# Tuning a nanobody against a PspA-associated domain

The target is a PspA-associated domain-containing protein, possibly just one domain of it: MIVRILNENQYVVPSLYYDDINKLDNEIVHLIAKGDEKGFKNTYAKLIEIVRKNGVPMDVKAIKESDLIIPPADLTFEEARRIFVGEGLIPG

The starting binder is a nanobody: QVQLQESGGGLVQPGGSLRLSCAASGFDVQGSWMNWVRQAPEKGLEWVSAILGSEGRTYYKDSVKGRFTVSRDNAKNTLYLQMNSLKPEDAAQYYCAKLRGFQEIEDAYRGQGTQVTVSS

Modelled complex:
Amino acid sequence: MIVRILNENQYVVPSLYYDDINKLDNEIVHLIAKGDEKGFKNTYAKLIEIVRKNGVPMDVKAIKESDLIIPPADLTFEEARRIFVGEGLIPG
Amino acid sequence: QVQLQESGGGLVQPGGSLRLSCAASGFDVQGSWMNWVRQAPEKGLEWVSAILGSEGRTYYKDSVKGRFTVSRDNAKNTLYLQMNSLKPEDAAQYYCAKLRGFQEIEDAYRGQGTQVTVSS
């Protein structure tokens, strides 16, 4: 899976980490719904760290389309509320 | 009902400029994670630019930095992409897209797109 973190590199993330990423994604949505800003910050940092540590940075000369775009590592709680728990959208 | 409608594409020479528009309805572009993506013939979708947050933080693919500018008019609920110094490799169908969480770009909600052609 090719992952871009905004304002950062593209990474190739091995499939063995997909379940961990999905679990953290679900936890982030839950923490935002609870209004738990500290929990969000800690969990988002874990997600970013999984991509950075276990992903292989792509060579800039081998430019490829990204499968997944992740907001920047310094994403604020207020920005995350609008991104992860969308208002006026169809659930799914 | 969420709707996105892209416009402003056309034929330009290399070095030329175009301004794309994306009219949104059914949600507010302010605070949303709005993106421009493009698709060249026989290629996948390529992320180009994003604007997010209430203060409108902007991000660009390296190959378009300094040439493209994403912006929005919250009163008109409209997203813009100013494209300068266009190159043949910029030719594509351009879409505005709304992303949620870790949604893949191929699954992103987007309009029908607008064609940008760059040729001498």

All structures and outcomes here are computed, and none has been confirmed by experiment. Numbering is sequential along each chain, with no antibody scheme.

The binder's CDR3 loop rests Phe102 in a mostly hydrophobic pocket that includes target Leu47, Ile70 and Phe84. On either side, binder Gly101 and Ile105 hydrogen-bond, backbone to backbone, with target Ile83 and Asp67. Binder Trp33, Trp47 and Tyr59 cover a patch around target Leu6, while Arg57 in CDR2 forms salt bridges with target Asp74 and Glu79.

Each step mutates the best design so far, called the reference, and is compared with it.

## Step 1: Arg57 and Leu99

Here's the deal with Arg57 to Tyr plus Leu99 to Ile: predicted binding is far worse. No reliable pose emerges, so the new contacts are unknown. Tyrosine cannot replace arginine's salt bridges to target Asp74 and Glu79, a plausible cause, whereas binder Leu99 only grazes target Ile69.

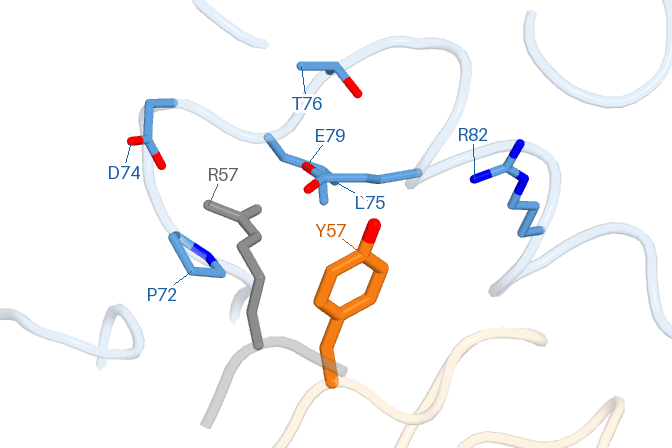
Arg57 to Tyr near target Asp74 and Glu79, with the old side chain gray, the new one orange and target residues blue. Dashes in these pictures mark polar contacts in a single prediction; the text counts only contacts that most of the models share.

## Step 2: Glu104

Glu104 to Arg renders the binder more potent in the prediction. The glutamate lies against target Asp67, while the arginine just brushes Asp67 and Leu68. Removing a negative charge beside an acid probably explains the gain. This becomes the reference.

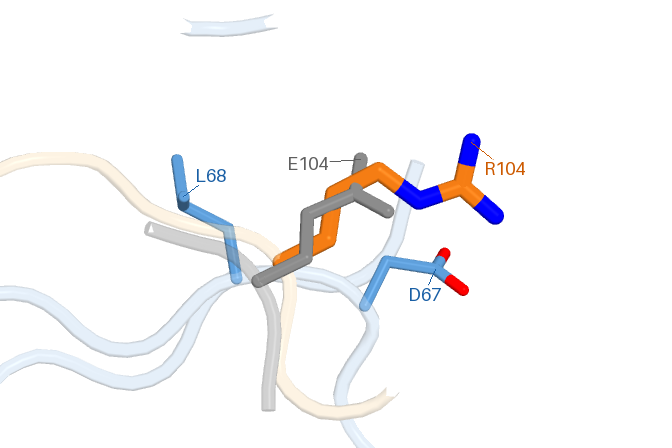
Glu104 to Arg beside target Asp67 and Leu68.

## Step 3: Gly31 and Gln103

For Gly31 to Ser with Gln103 to Tyr, the computed call is strongly unfavorable. Binder position 31 skims target Arg82 either way. Tyr103 trades a faint contact with target Asp67 for faint ones with Asp25 and Asn26, and binder Phe102 loses target Ile21. These small shifts don't explain so large a drop.

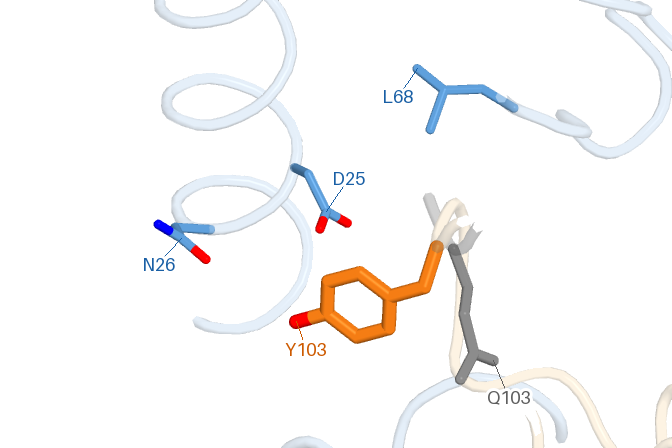
Gln103 to Tyr near target Asp25, Asn26 and Leu68.

## Step 4: Leu52, Arg100 and Phe102

The predicted outcome of Leu52 to Ile, Arg100 to Thr and Phe102 to Leu is essentially no change. Ile52 still meets target Glu79. Thr100 gives up arginine's hydrogen bonds to the target backbone at Glu87 and Gly88, Leu102 stays in the pocket, and binder Arg104 gains a salt bridge with target Asp67. Gains and losses may cancel, and the reference stands.

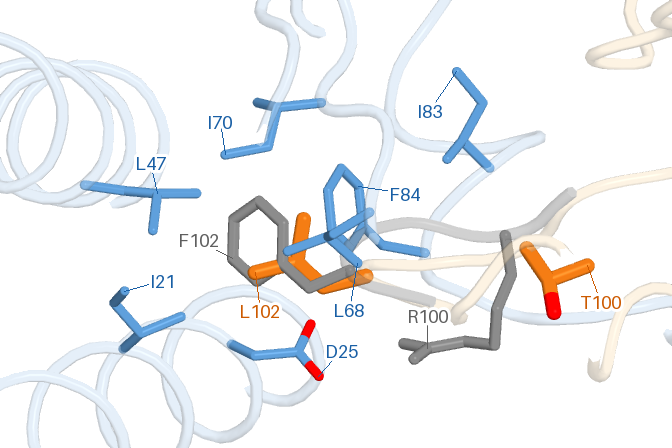
Phe102 to Leu and Arg100 to Thr, with target Leu47, Ile70, Ile83 and Phe84.

## Step 5: Arg100

I'd call Arg100 to Gln a loser for predicted binding. The hydrogen bonds to target Glu87 and Gly88 disappear, leaving glancing contacts with Ile83, Val85 and Gly86. With the rest of the sequence unchanged, that loss seems to outweigh a new salt bridge from binder Arg104 to target Asp67.

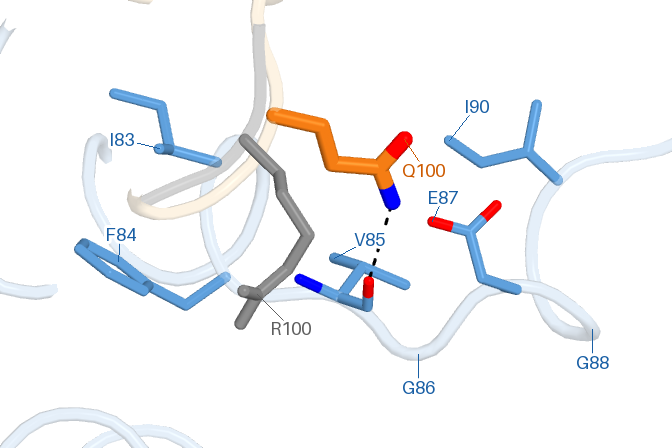
Arg100 to Gln along target Ile83 through Gly88.

## Step 6: Trp33, Arg100 and Phe102

Here's the deal with Trp33 to Phe, Arg100 to Thr and Phe102 to Leu: the variant is predicted to bind better. Phe33 keeps target Leu6, Ile69, Pro71 and Ile83 but releases Ile70. Thr100 makes little contact, Leu102 holds the pocket, and binder Leu99 settles against target Ile69.

Step 4 shares the mutations at 100 and 102, which suggests that the smaller ring at 33 helps, although that step also alters position 52. All three mutations carry forward.

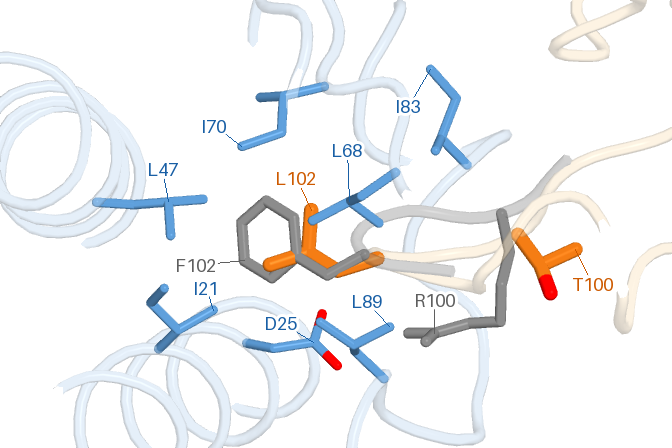
Phe102 to Leu and Arg100 to Thr, with target Asp25, Leu47, Ile70 and Ile83.

## Step 7: Asp28 and Leu99

Asp28 to Thr with Leu99 to Lys leaves the modelled binder less potent. Position 28 stays at the fringe of target Arg82. Lys99 still reaches target Ile69, but binder Phe33 no longer does. A charged group may be costly beside this greasy strand residue.

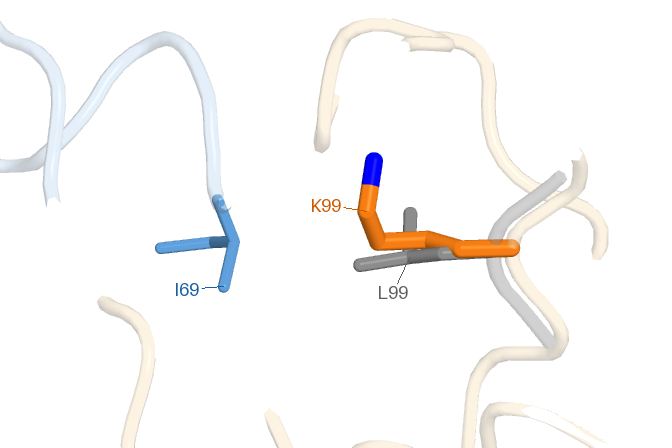
Leu99 to Lys beside target Ile69.

## Step 8: Gly101 and Gln103

For Gly101 to Arg with Gln103 to Ser, the computed call is neutral. Arg101 keeps the backbone bond to target Ile83 and adds contacts, including a salt bridge with Asp25 and hydrogen bonds to Asn26 and Gly86. Binder Ser103 remains peripheral. The cost of immobilizing and desolvating a long side chain may offset these additions, and neither mutation is kept.

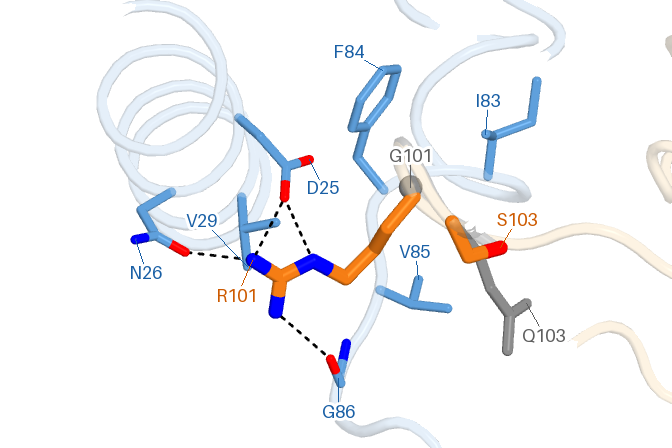
Gly101 to Arg and Gln103 to Ser, with target Asp25, Asn26, Ile83 and Gly86.

## Step 9: Gly31, Phe33 and Arg57

The outcome of Gly31 to Ala, Phe33 to His and Arg57 to Gly is a large predicted loss. The binder can no longer be placed with confidence. Glycine removes the charge that pairs with target Asp74 and Glu79, and histidine is a more polar partner for the target's Leu6 patch. Either could matter, and binder Ala31 cannot be ruled out.

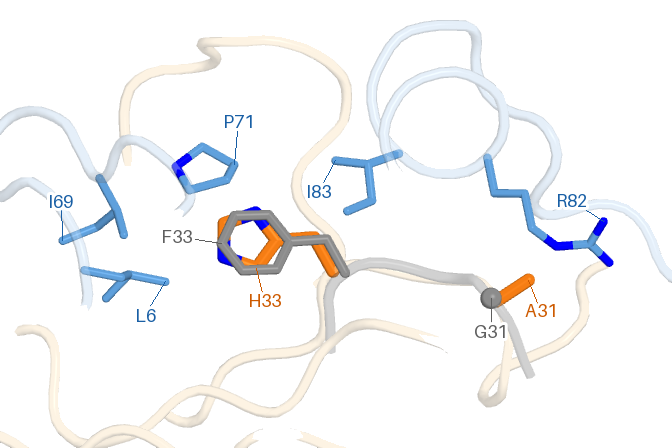
Phe33 to His and Gly31 to Ala, with target Leu6, Pro71, Arg82 and Ile83.

## Step 10: Gly101 and Gln103

I'd call Gly101 to Leu with Gln103 to Tyr a loser in the prediction. Leu101 leans on target Pro71 and Phe84 but loses the backbone bond to Ile83, while binder Tyr103 makes only light contact. The pose shifts, and binder Leu102 parts from target Phe84. Leucine may displace the loop, though Tyr103 also features in step 3's drop.

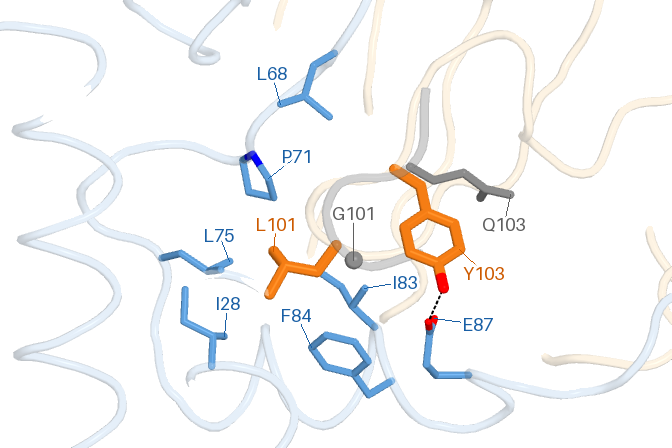
Gly101 to Leu and Gln103 to Tyr, with target Leu68, Pro71, Ile83 and Phe84.

## Step 11: Asp28

Here's the deal with Asp28 to Thr alone: expected binding is about the same. A faint contact with target Arg82 becomes a backbone hydrogen bond, but the reference stays. This points to Lys99 as the liability in step 7.

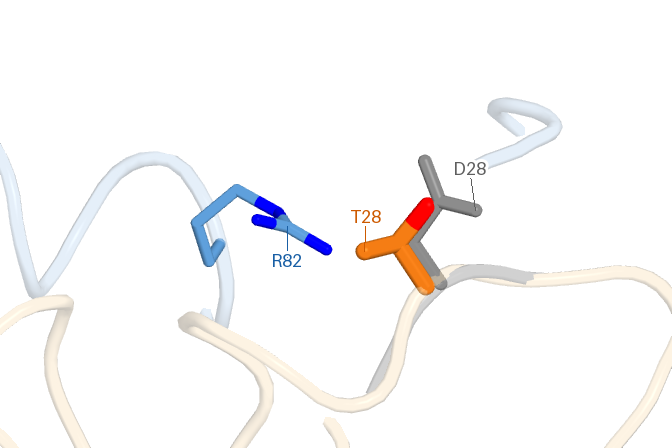
Asp28 to Thr beside target Arg82.

## Step 12: Leu99

Leu99 to Ile renders the binder neither more nor less potent in the prediction, and is not kept. Both isomers offer target Ile69 a similar hydrophobic surface. Although the reference differs, this strengthens the case that replacing Arg57 drives the loss in step 1.

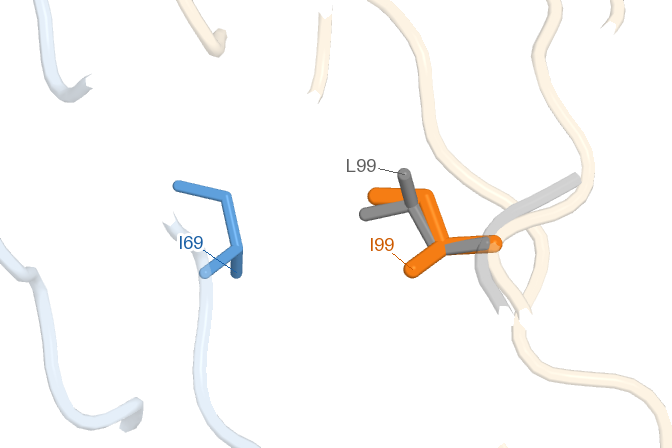
Leu99 to Ile beside target Ile69.

## Step 13: Phe33, Leu52 and Thr100

For Phe33 to Trp, Leu52 to Phe and Thr100 to Trp, the computed call is unfavorable. Trp33 meets the same target residues as before, Phe52 spreads from target Glu79 onto Pro72, Leu75 and Ile83, and binder Trp100 hardly engages. Binder Leu99 loses target Ile69. The combined bulk may disturb the fit, but no single mutation can be blamed.

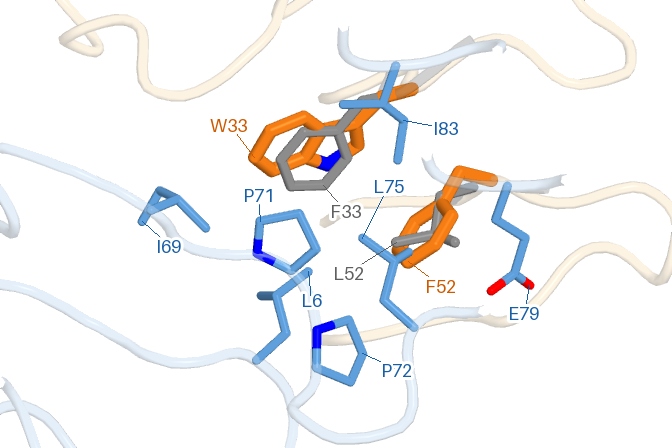
Phe33 to Trp and Leu52 to Phe, with target Leu6, Pro71, Glu79 and Ile83.

## Step 14: Asp28 and Leu102

The predicted outcome of Asp28 to Thr with Leu102 to Val is an improvement. Val102 retains target Leu47, Ile70 and Phe84, adds Leu68 and makes a backbone hydrogen bond to Asp25. Binder Thr28 only grazes the target and is neutral alone, so valine probably earns the credit, perhaps by seating the loop more snugly. Both mutations join the reference.

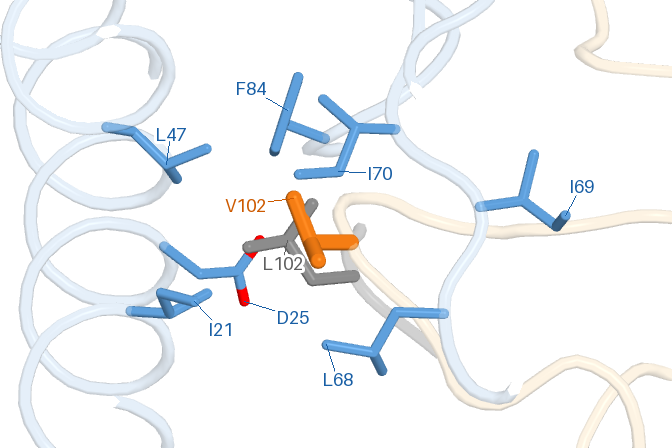
Leu102 to Val among target Asp25, Leu47, Leu68, Ile70 and Phe84.

## Step 15: Leu99 and Arg104

I'd call Leu99 to Ile with Arg104 to Pro a winner for predicted binding. Ile99 stays on target Ile69, while Pro104 keeps target Leu68 and adds Tyr18. Binder Leu45 also gains a backbone hydrogen bond with target Ser66. Given step 12, proline is the likelier contributor: its ring suits nonpolar neighbors and may stiffen CDR3. Both mutations carry forward.

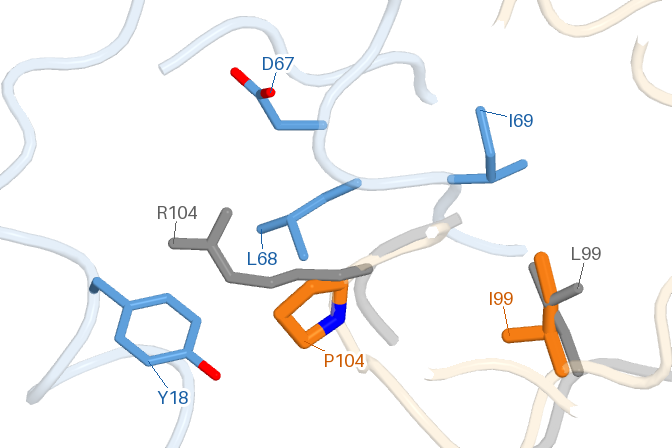
Arg104 to Pro and Leu99 to Ile, with target Tyr18, Leu68 and Ile69.

## Step 16: Thr28 and Gln30

Here's the deal with Thr28 to Gln plus Gln30 to Trp: modelled binding is about the same. Gln28 loses threonine's hydrogen bonds to target Arg82 and Gly88, and Trp30 lies against Arg82 in place of a backbone bond. Binder Gly26 and Phe27 also release target Ile90 and Leu89. This edge of CDR1 may contribute little, or tryptophan may compensate. The reference stands.

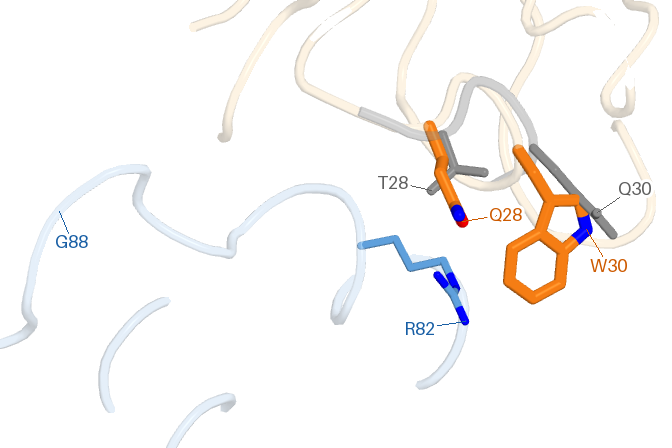
Thr28 to Gln and Gln30 to Trp near target Arg82 and Gly88.

## Step 17: Phe33 and Ile99

Phe33 to Trp with Ile99 to Arg makes the binder far less potent in the prediction. Trp33 adds target Ile69 and Ile70, yet binder residues 26 to 28 lose contacts with target Gly88 through Ile90. Arg99 puts a charge against target Ile69, echoing step 7, though the larger ring may share the blame.

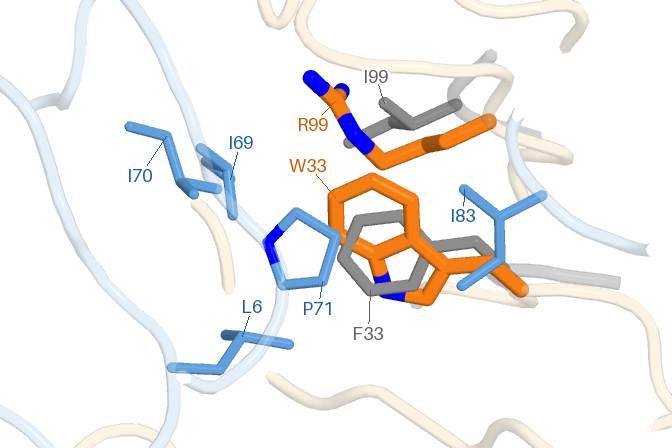
Phe33 to Trp and Ile99 to Arg, with target Leu6, Ile69, Ile70 and Ile83.

## Step 18: Gln30 and Ile105

For Gln30 to Asp with Ile105 to Val, the computed call is neutral. Both positions preserve their backbone hydrogen bonds, to target Arg82 and Asp67 respectively, and valine still touches target Ile69. Such bonds need no particular side chain, which may explain the tolerance. Neither mutation is kept.

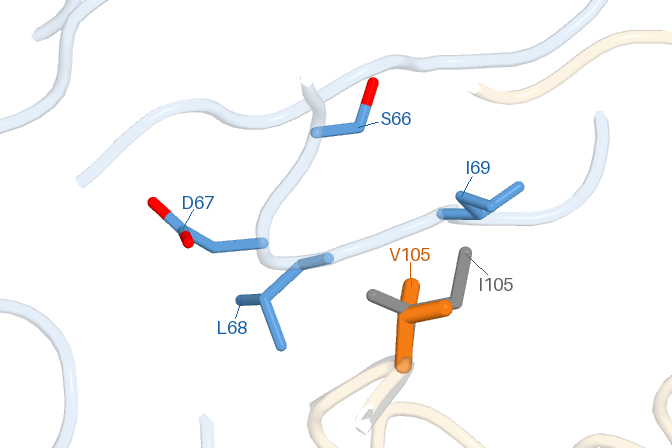
Ile105 to Val beside target Asp67, Leu68 and Ile69.

## What this target wants

The best design comes from step 15: QVQLQESGGGLVQPGGSLRLSCAASGFTVQGSFMNWVRQAPEKGLEWVSAILGSEGRTYYKDSVKGRFTVSRDNAKNTLYLQMNSLKPEDAAQYYCAKITGVQPIEDAYRGQGTQVTVSS

It carries Asp28 to Thr, Trp33 to Phe, Leu99 to Ile, Arg100 to Thr, Phe102 to Val and Glu104 to Pro. Its interface is confidently modelled, and it is predicted to bind far better than the start.

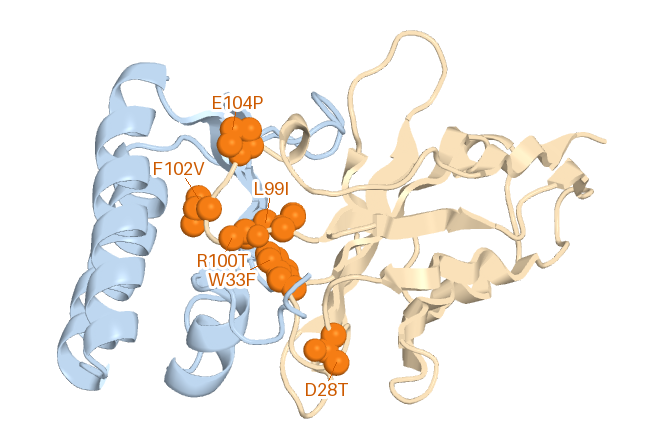
The final complex, with the target pale blue, the binder pale orange and side chains that differ from the start as orange spheres.

The predictions favor compact, nonpolar side chains in CDR3: valine at 102 for the pocket of target Leu47, Ile70 and Phe84, proline at 104 against target Tyr18 and Leu68, and leucine or isoleucine at 99 on target Ile69. They also favor preserving the backbone bonds from binder positions 101 and 105 to target Ile83 and Asp67.

Elsewhere, they favor Arg57 facing target Asp74 and Glu79, and probably phenylalanine at 33 on the target's Leu6 patch. Binder Trp47 and Tyr59 also cover that patch but are untested.

The choices to avoid appear to be a positive charge at 99, an acid at 104 and the loss of Arg57. Tyrosine at 103 and extra bulk at 33 and 52 are suspect too, though tried only in combinations. Additional contacts alone do not reliably improve predicted binding.